Binder design against amicyanin, worked as problems

The target is amicyanin, a small blue copper protein that carries electrons in bacteria. The binder is a nanobody, a single antibody domain that usually grips its target with three loops, CDR1, CDR2 and CDR3. Every structure and every change in binding below is a computer model's prediction; nothing here has been observed in an experiment.

Target, amicyanin: MAMGSLMTSLQLPLLLALLWAGNGLASAADHQITITGMKFRSPPAELHFGDVIVWRNDDIFTHTATARDTSFDIDLPAKSEGRMTLSQAGAVDFYCRFHPAVTGKLDVRP
Binder, starting sequence: DVQLQESGGGLVQAGGSLRLSCAASGSLLDFKQVGWWRQAPGKEREFVARIIDGVDIELADSVKGRFTISIDSAENTLALQMNRLKPEDTAVYYCFAIRNLPYWGQGTQVTVSS

In silico complex, binder last:
Amino acid sequence: MAMGSLMTSLQLPLLLALLWAGNGLASAADHQITITGMKFRSPPAELHFGDVIVWRNDDIFTHTATARDTSFDIDLPAKSEGRMTLSQAGAVDFYCRFHPAVTGKLDVRP
Amino acid sequence: DVQLQESGGGLVQAGGSLRLSCAASGSLLDFKQVGWWRQAPGKEREFVARIIDGVDIELADSVKGRFTISIDSAENTLALQMNRLKPEDTAVYYCFAIRNLPYWGQGTQVTVSS
């Protein structure tokens, strides 16, 4: 392990740092939105680009989460779950296509 | 990733017809919605037409009775037949397809001269 091995010794700390930094950066927030009692239960207000919505349907009815601007359309069979990465900033209104009075809003910060 | 490519745009006189096509690299019948939006200069995007689950058709009120939307499954293309065109139909027309999140084409220009 002569002087030409400096890269291998420093690479081990760098690999640990990359794994450590990657683990810290991989802590993007998951936000659960649950449908119960024919109502979307929104998470706390602060959503950010790159965060994940975990849609959860705890009702016995099939629902959807359908954006009015066509930015998403998620099927949610009864007692199911779906994941969606937030890929655009801004506000979007959504509803259930089977129950149009069941509505909600996402407000995504950059 | 799914690629969408529109064609069939151009210049047409009022009262005329155009047929837009949208070719897709993945099967159009596998999408929850496929359809068209349009954007005129200086205006917000406007819904035109869509097919839901391959069978349910929705048209904007402004195009009902004039536009027809269909899928050609053999060619794997989405078509928009536009009849009795008006200057107000002048816009860039965008094809979209969505499973959970949308794919968009680059758009095709339709210009209707008075």
């Amino acid at each position: 392990m002569a002087m030409g091995s400096l890269m291998t010794s420093l690479q081990l700390p760098l690999l640990l740092a990359l794994l450590w930094a990657g683990n810290g950066l991989a802590s993007a927030a998951d936000h659960q939105i649950t449908i119960t009692g024919m109502k979307f239960r929104s998470p706390p207000a602060e959503l950010h680009f790159g965060d994940v919505i975990v849609w959860r349907n705890d009702d016995i009815f099939t629902h959807t989460a359908t954006a009015r601007d066509t930015s998403f359309d998620i099927d949610l069979p009864a007692k199911s779950e779906g994941r969606m990465t937030l890929s655009q900033a801004g506000a979007v209104d959504f509803y259930c296509r089977f129950h149009p009075a069941v509505t909600g809003k996402l407000d995504v910060r950059p | 990733d799914v690629q969408l490519q529109e064609s069939g745009g151009g210049l047409v006189q009022a009262g005329g017809s155009l047929r837009l096509s949208c070719a897709a690299s993945g099967s159009l019948l596998d999408f929850k919605q496929v359809g068209w939006w349009r954007q005129a200069p200086g205006k917000e995007r406007e819904f035109v037409a869509r097919i839901i689950d391959g069978v349910d058709i929705e048209l904007a009120d402004s195009v009902k009775g004039r536009f027809t939307i269909s899928i050609d499954s053999a060619e794997n293309t989405l078509a928009l037949q536009m009849n009795r065109l008006k200057p107000e139909d002048t816009a860039v027309y965008y094809c979209f397809a969505i499973r959970n999140l949308p794919y968009w084409g680059q758009g095709t220009q339709v210009t209707v001269s008075s």

Residues are numbered sequentially along each chain as shown, not by an antibody scheme. The target site lies mostly on the stretch from T66 to D75, joined by M84, Y95, R97 and F98. It is mixed ground: acids at D69, D73 and D75, bases at R68 and R97, small polar residues at T70 and S71, and greasy or aromatic side chains at F72, I74, M84, Y95 and F98. For the starting sequence the model finds no binding pose it can trust, so the first parent's contacts are unknown.

Each problem makes one mutant of the parent sequence, meaning the best design so far. Try to answer before reading the solution.

1. Problem: K32 is a positively charged lysine in CDR1 of the binder, with no dependable contacts to go on. Is K32E, which swaps that charge for a negative one, something I'd regret ordering, binding-wise? Solution: Probably; predicted binding gets worse, and the parent sequence stays as it was. The mutant has no trustworthy pose either, so contacts can't explain the loss. A fair guess is that a negative charge sits poorly with a site holding three aspartates.

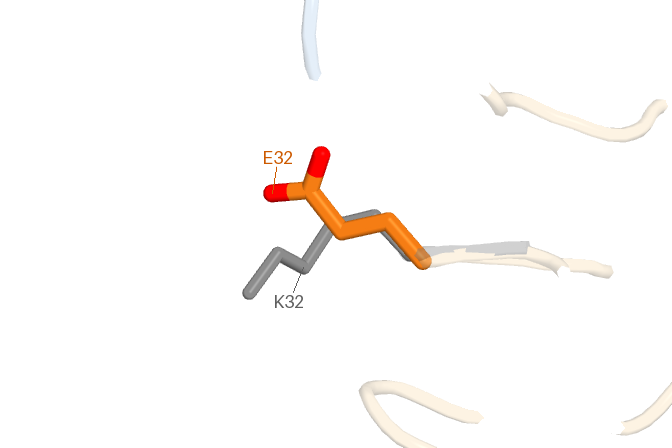
Close-up of K32E, with the old side chain gray, the new one orange and the target blue; the old binder is laid onto the new pose, and no target residue is close enough to be drawn. In every panel, a dashed line is a polar contact in that particular model; the text goes by what most predictions agree on, which may be fewer bonds.

2. Problem: Q33, the next residue in CDR1, carries an uncharged amide, and its partners on the target are likewise unknown. Does Q33H, which puts an imidazole ring there, bring about stronger binding than that of the parent sequence? Solution: No, binding is predicted to weaken, and Q33 stays. With no reliable pose before or after, the contacts don't say why. Both side chains are polar, so polarity alone doesn't settle it.

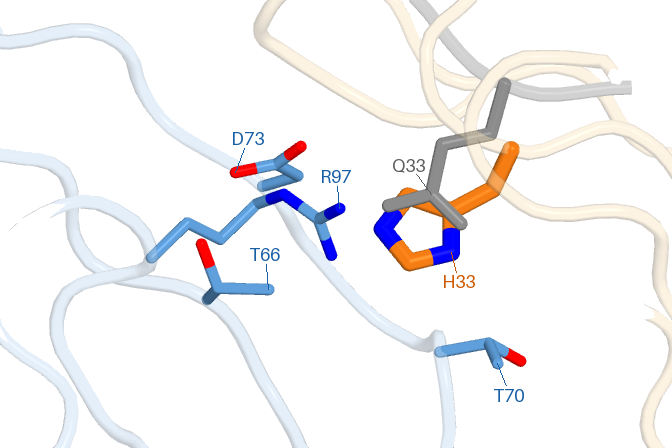
Close-up of Q33H, with target residues T66, T70, D73 and R97 drawn.

3. Problem: I98 is a greasy, branched side chain in CDR3, the loop that often reaches deepest into a target. Its contacts are still unresolved. Would I98S, small and polar, be a gain or a loss for binding to the target? Solution: A loss, by the model's estimate, so I98 is kept. No dependable pose appears for the mutant. The likely reason is that serine gives up most of isoleucine's nonpolar surface.

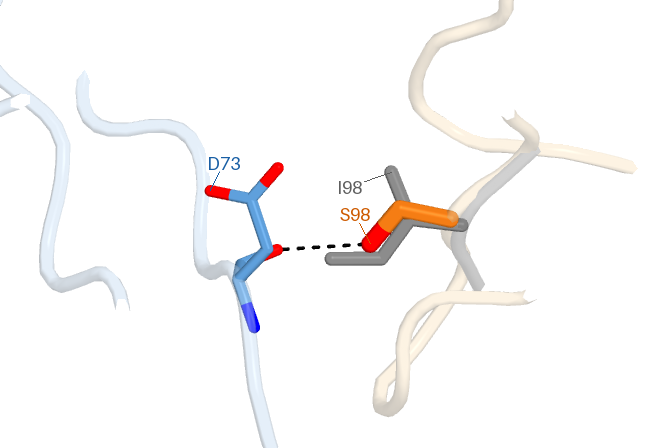
Close-up of I98S, with the old binder laid onto the new pose and target residue D73 drawn.

4. Problem: P102 sits near the end of CDR3, a compact nonpolar ring whose partners the model can't yet place. Is P102T, which brings in a hydroxyl, a mutant I'd regret ordering, binding-wise? Solution: Probably; the prediction is for worse binding, and P102 remains in the parent. The pose is still unsettled, so any reason is tentative, but threonine is more polar than proline and lacks its ring.

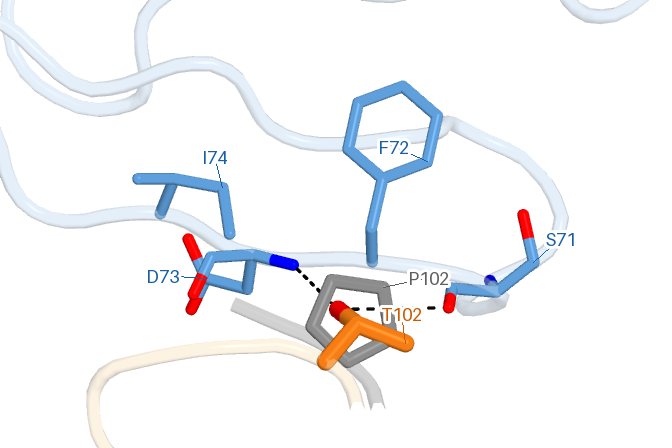
Close-up of P102T, with the old binder laid onto the new pose and target residues S71, F72, D73 and I74 drawn.

5. Problem: Back to I98, contacts still unknown. I98A keeps the side chain nonpolar but cuts it down to a single methyl group. Does it bring about stronger binding than that of the parent sequence? Solution: No, the model expects weaker binding, and isoleucine stays. Again there is no firm pose to inspect. Since alanine is nonpolar too, the loss suggests that greasiness isn't enough and that bulk matters here.

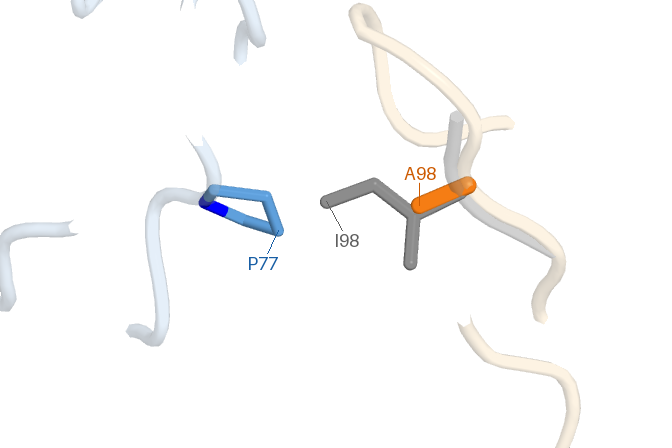
Close-up of I98A, with the old binder laid onto the new pose and target residue P77 drawn.

6. Problem: I98K goes the other way, trading the same unplaced isoleucine for a long side chain with a positive charge. The site has aspartates that might welcome it. Would the substitution be a gain or a loss for binding to the target? Solution: A loss, according to the prediction, and the parent is unchanged. The mutant has no reliable pose. The inference is that length and charge don't replace a nonpolar side chain at this position.

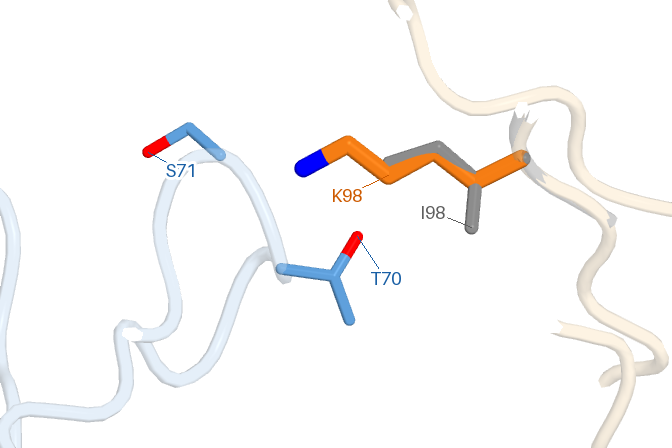
Close-up of I98K, with the old binder laid onto the new pose and target residues T70 and S71 drawn.

7. Problem: N100 is a polar residue in the middle of CDR3, its role at the interface unknown so far. N100L makes it nonpolar at a similar size. Is this something I'd regret ordering, binding-wise? Solution: Probably; binding is predicted to get worse, and N100 is retained. The model offers no dependable contacts on either side of the change. The loss may reflect the missing polar amide, but that is only a guess.

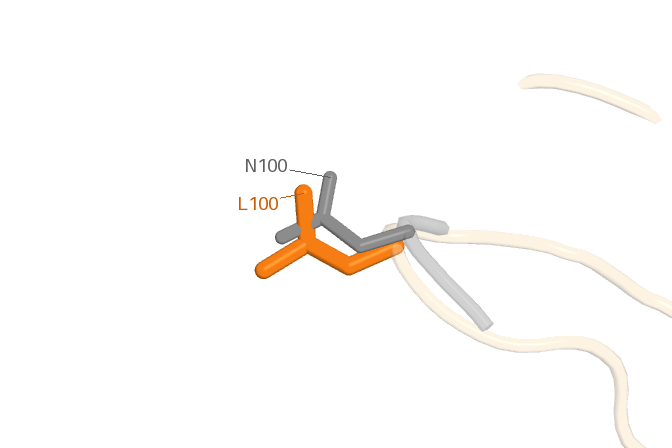
Close-up of N100L, with the old binder laid onto the new pose and no target residue close enough to be drawn.

8. Problem: D53 is a negatively charged residue in CDR2, again with no contacts the model can vouch for. D53Q removes the charge and adds a little length. Does it bring about stronger binding than that of the parent sequence? Solution: Yes, stronger binding is predicted, and Q53 is carried forward. The model also settles on a pose it trusts. Yet Q53 itself only grazes the target's R97, which is too little to explain the gain. Losing the negative charge may help, though the contacts don't show how.

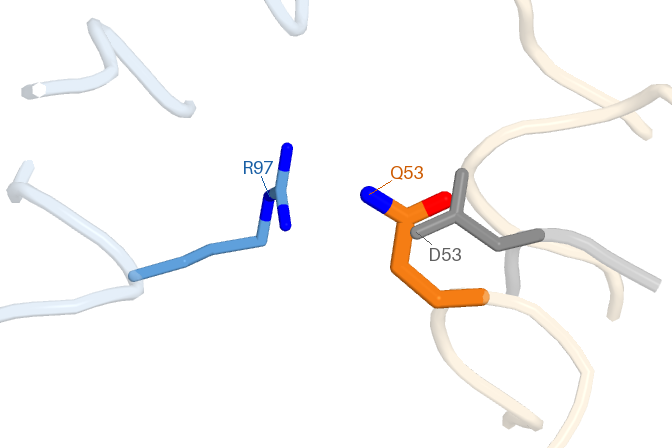
Close-up of D53Q, with target residue R97 drawn.

9. Problem: The parent now carries Q53, and its contacts can be read. In CDR3, I98 rests against the target's F72 and D73. Would I98K, asked once before on the starting sequence, be a gain or a loss for binding to the target in this new setting? Solution: A loss, and a large one by prediction; I98 stays. The trusted pose disappears, so no new contacts can be listed. Lysine's charge is probably a poor substitute for nonpolar bulk beside F72, even with D73 nearby.

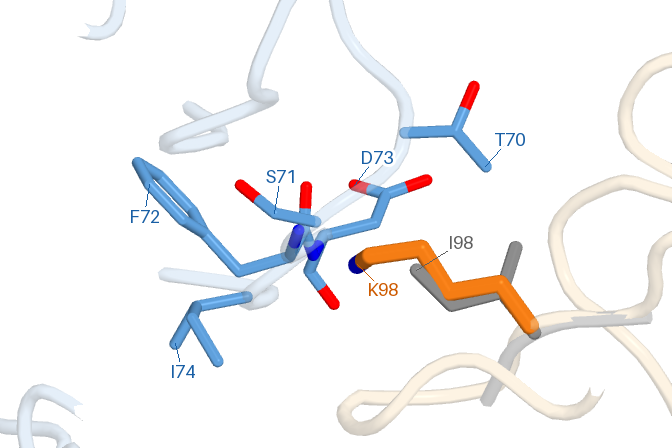
Close-up of I98K, laid onto the earlier design's pose, with target residues T70, S71, F72, D73 and I74 drawn.

10. Problem: K32 in CDR1 turns out to be busy. Its side chain hydrogen-bonds to the backbone of the target's D73, lies against D73 and D75, and forms a salt bridge with D75. K32R keeps the positive charge on a bulkier head. Is it a mutant I'd regret ordering, binding-wise? Solution: Probably; binding is predicted to get far worse, and lysine is kept. The model loses its reliable pose. Since the charge is unchanged, arginine's different size and shape are the likelier culprits.

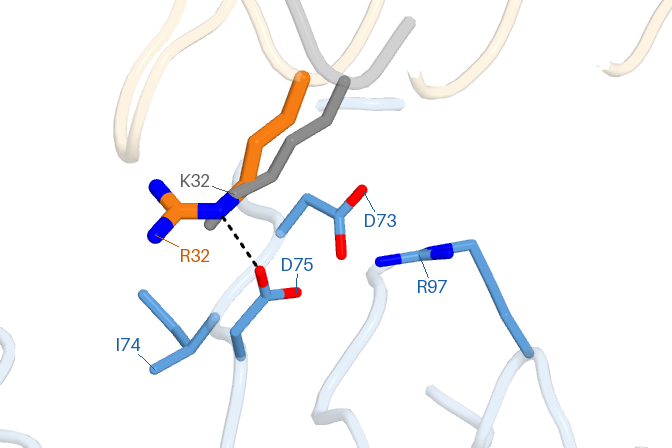
Close-up of K32R, with target residues D73, I74, D75 and R97 drawn.

11. Problem: P102 in CDR3 nestles against the target's T70 and S71. P102D replaces its ring with a negatively charged side chain. Does this bring about stronger binding than that of the parent sequence? Solution: No, binding is predicted to weaken greatly, and P102 stays. No dependable pose survives. Aspartate is charged and lacks proline's nonpolar ring, which probably costs the snug contact with T70 and S71.

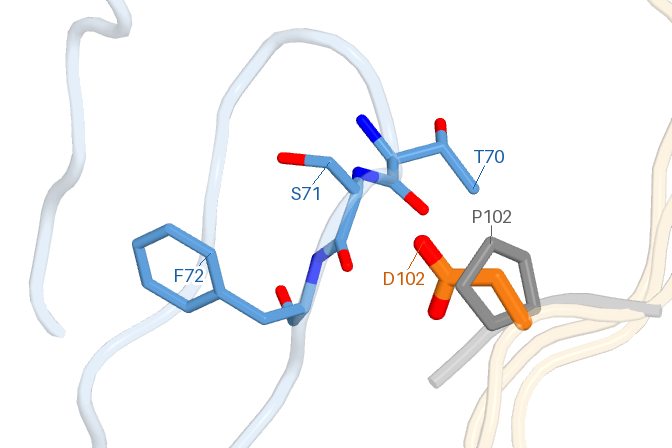
Close-up of P102D, laid onto the earlier design's pose, with target residues T70, S71 and F72 drawn.

12. Problem: E58, at the far end of CDR2, makes no lasting contact with the target. E58L swaps its negative charge for a greasy side chain. Would that be a gain or a loss for binding to the target? Solution: A loss, predicted to be large, so E58 remains. The mutant's pose can't be trusted. Because E58 touches nothing steadily in the parent, the contacts don't explain why the change should matter so much.

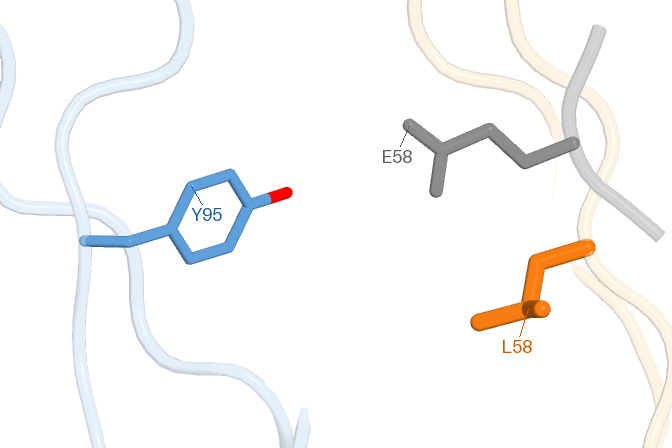
Close-up of E58L, with target residue Y95 drawn.

13. Problem: L101 in CDR3 lies against the target's F72. L101F keeps the side chain nonpolar but makes it larger and aromatic. Is this something I'd regret ordering, binding-wise? Solution: No, it improves predicted binding by a wide margin, and F101 joins Q53 in the parent. The new side chain still covers F72 and now reaches M84 as well. The larger nonpolar surface is the likely reason.

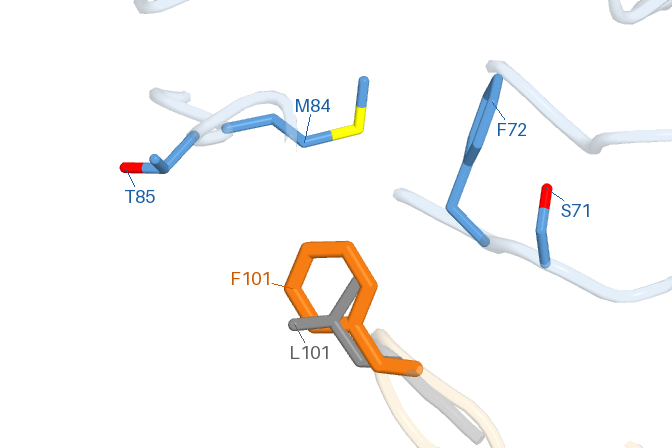
Close-up of L101F, with target residues S71, F72, M84 and T85 drawn.

14. Problem: With F101 in place, P102 still sits against the target's T70 and S71. P102N offers an uncharged amide instead of the ring. Does it bring about stronger binding than that of the parent sequence? Solution: No, the model predicts much weaker binding, and proline stays. The trusted pose is gone. Asparagine carries no charge, so charge can't be the whole story at this position; the loss of a compact nonpolar ring fits better.

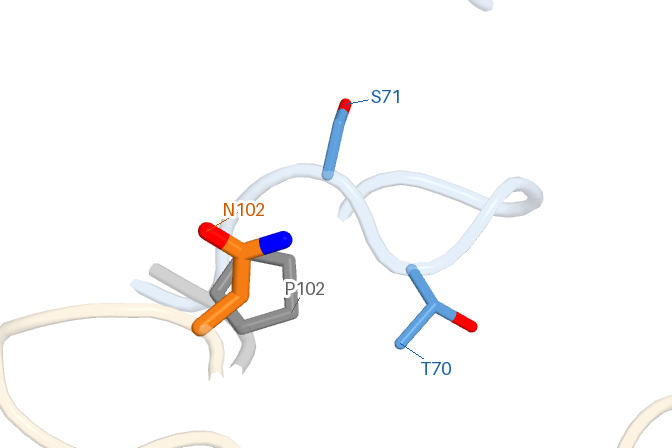
Close-up of P102N, laid onto the earlier design's pose, with target residues T70 and S71 drawn.

15. Problem: F101 covers the target's F72 and M84. F101Q exchanges the aromatic ring for a polar amide. Would this be a gain or a loss for binding to the target? Solution: A loss, and by prediction a heavy one; F101 is kept. Q101 does pick up a hydrogen bond to the backbone of the target's T85, but its contacts with F72 and M84 are gone. One polar bond probably doesn't repay that lost nonpolar contact.

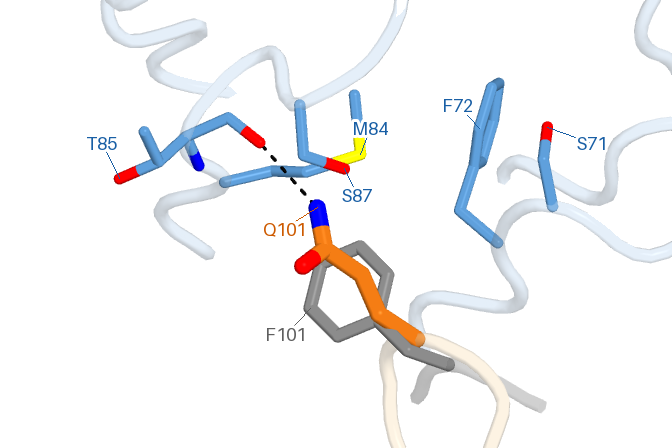
Close-up of F101Q, with target residues S71, F72, M84, T85 and S87 drawn.

16. Problem: I98 now lies against three target residues, T70, F72 and D73. I98Y brings a large aromatic ring with a hydroxyl. Is it a mutant I'd regret ordering, binding-wise? Solution: Probably; predicted binding gets far worse, and isoleucine holds its place. No firm pose remains to show where the ring goes. Tyrosine is considerably bigger, so it may simply be too large for the space that isoleucine fills.

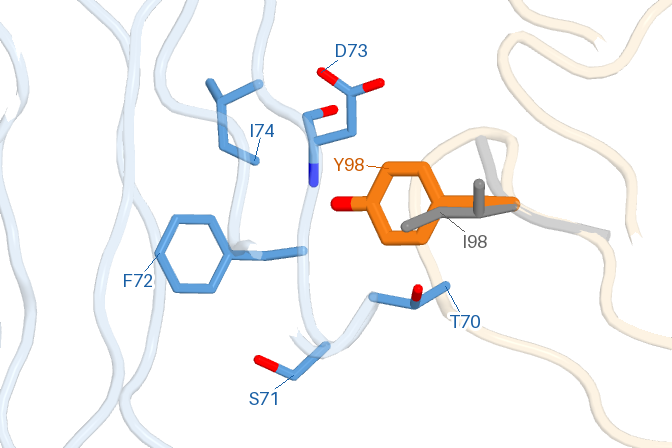
Close-up of I98Y, laid onto the earlier design's pose, with target residues T70, S71, F72, D73 and I74 drawn.

17. Problem: I52 in CDR2 has only a glancing contact with the target's R97. I52P replaces it with proline, whose ring restricts the backbone. Does this bring about stronger binding than that of the parent sequence? Solution: Yes, stronger binding is predicted, and P52 is carried forward with Q53 and F101. P52 itself touches R97 no more than I52 did. The new contacts are its neighbors': R50 hydrogen-bonds to T70, the backbone of Q53 hydrogen-bonds to R97, and V55 rests against F98. Proline may help indirectly, by steadying the loop.

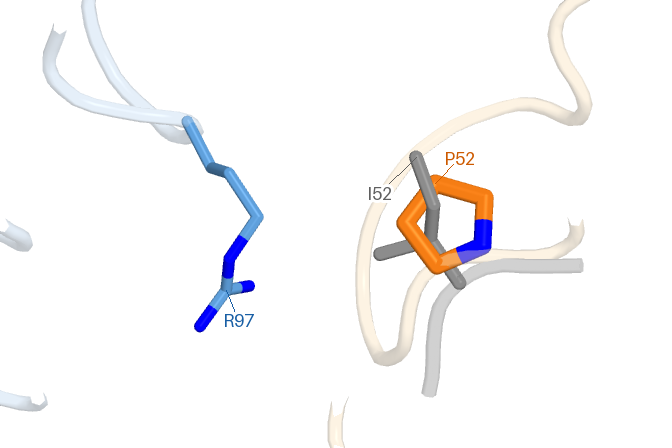
Close-up of I52P, with target residue R97 drawn.

18. Problem: F101 still covers the target's F72 and M84. F101L restores the leucine of the starting sequence, now alongside Q53 and P52. Would it be a gain or a loss for binding to the target? Solution: A loss, predicted to be large, and F101 stays. L101 makes only faint contact with S71 and F72, and M84 is left uncovered. Leucine is greasy too, so the phenylalanine's extra size and aromatic ring seem to be what counts.

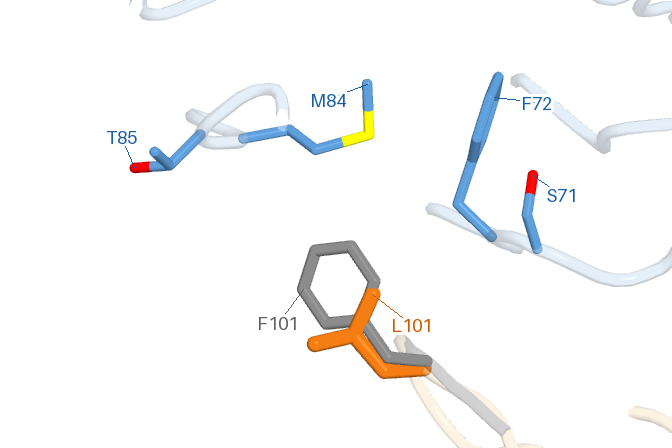
Close-up of F101L, with target residues S71, F72, M84 and T85 drawn.

The best design overall is therefore the starting sequence with D53Q + L101F + I52P, predicted to bind far better than the start.

Final binder sequence: DVQLQESGGGLVQAGGSLRLSCAASGSLLDFKQVGWWRQAPGKEREFVARIPQGVDIELADSVKGRFTISIDSAENTLALQMNRLKPEDTAVYYCFAIRNFPYWGQGTQVTVSS

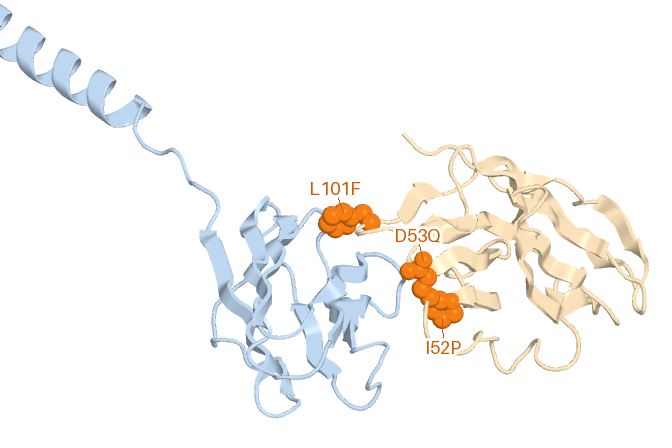
The whole final complex, with the target pale blue, the binder pale orange, and the side chains that differ from the start shown as orange spheres.

What does this target want from a binder? In the model, CDR3 carries much of the interface. Position 101 favors a large aromatic side chain over F72 and M84; leucine and glutamine both fall well short. Position 98 favors isoleucine against T70, F72 and D73; serine and alanine are smaller, lysine is charged, tyrosine is bulkier, and all are predicted to do worse. Position 102 favors proline beside T70 and S71, with threonine, aspartate and asparagine all losing ground. N100 is also best left alone: its backbone bonds to the backbone of D73 and it lies against I74.

In CDR1, the predictions favor lysine at 32, facing D73 and D75. A positive charge suits those acids, but arginine's failure says that charge alone isn't enough. Q33, which hydrogen-bonds to D73, is preferred over histidine.

In CDR2, glutamine at 53 and proline at 52 are favored, though their own side chains do little at the interface, so the reasons stay uncertain. E58 is better kept than made greasy, also for no visible reason. Other contacts in the final model come from W37, R45, R50, V55 and F96, none of which has been varied, so their importance is untested.

The predictions advise against putting polar or charged side chains at 98, 101 or 102, shrinking 98 or 101, overfilling 98, or reversing the charge at 32.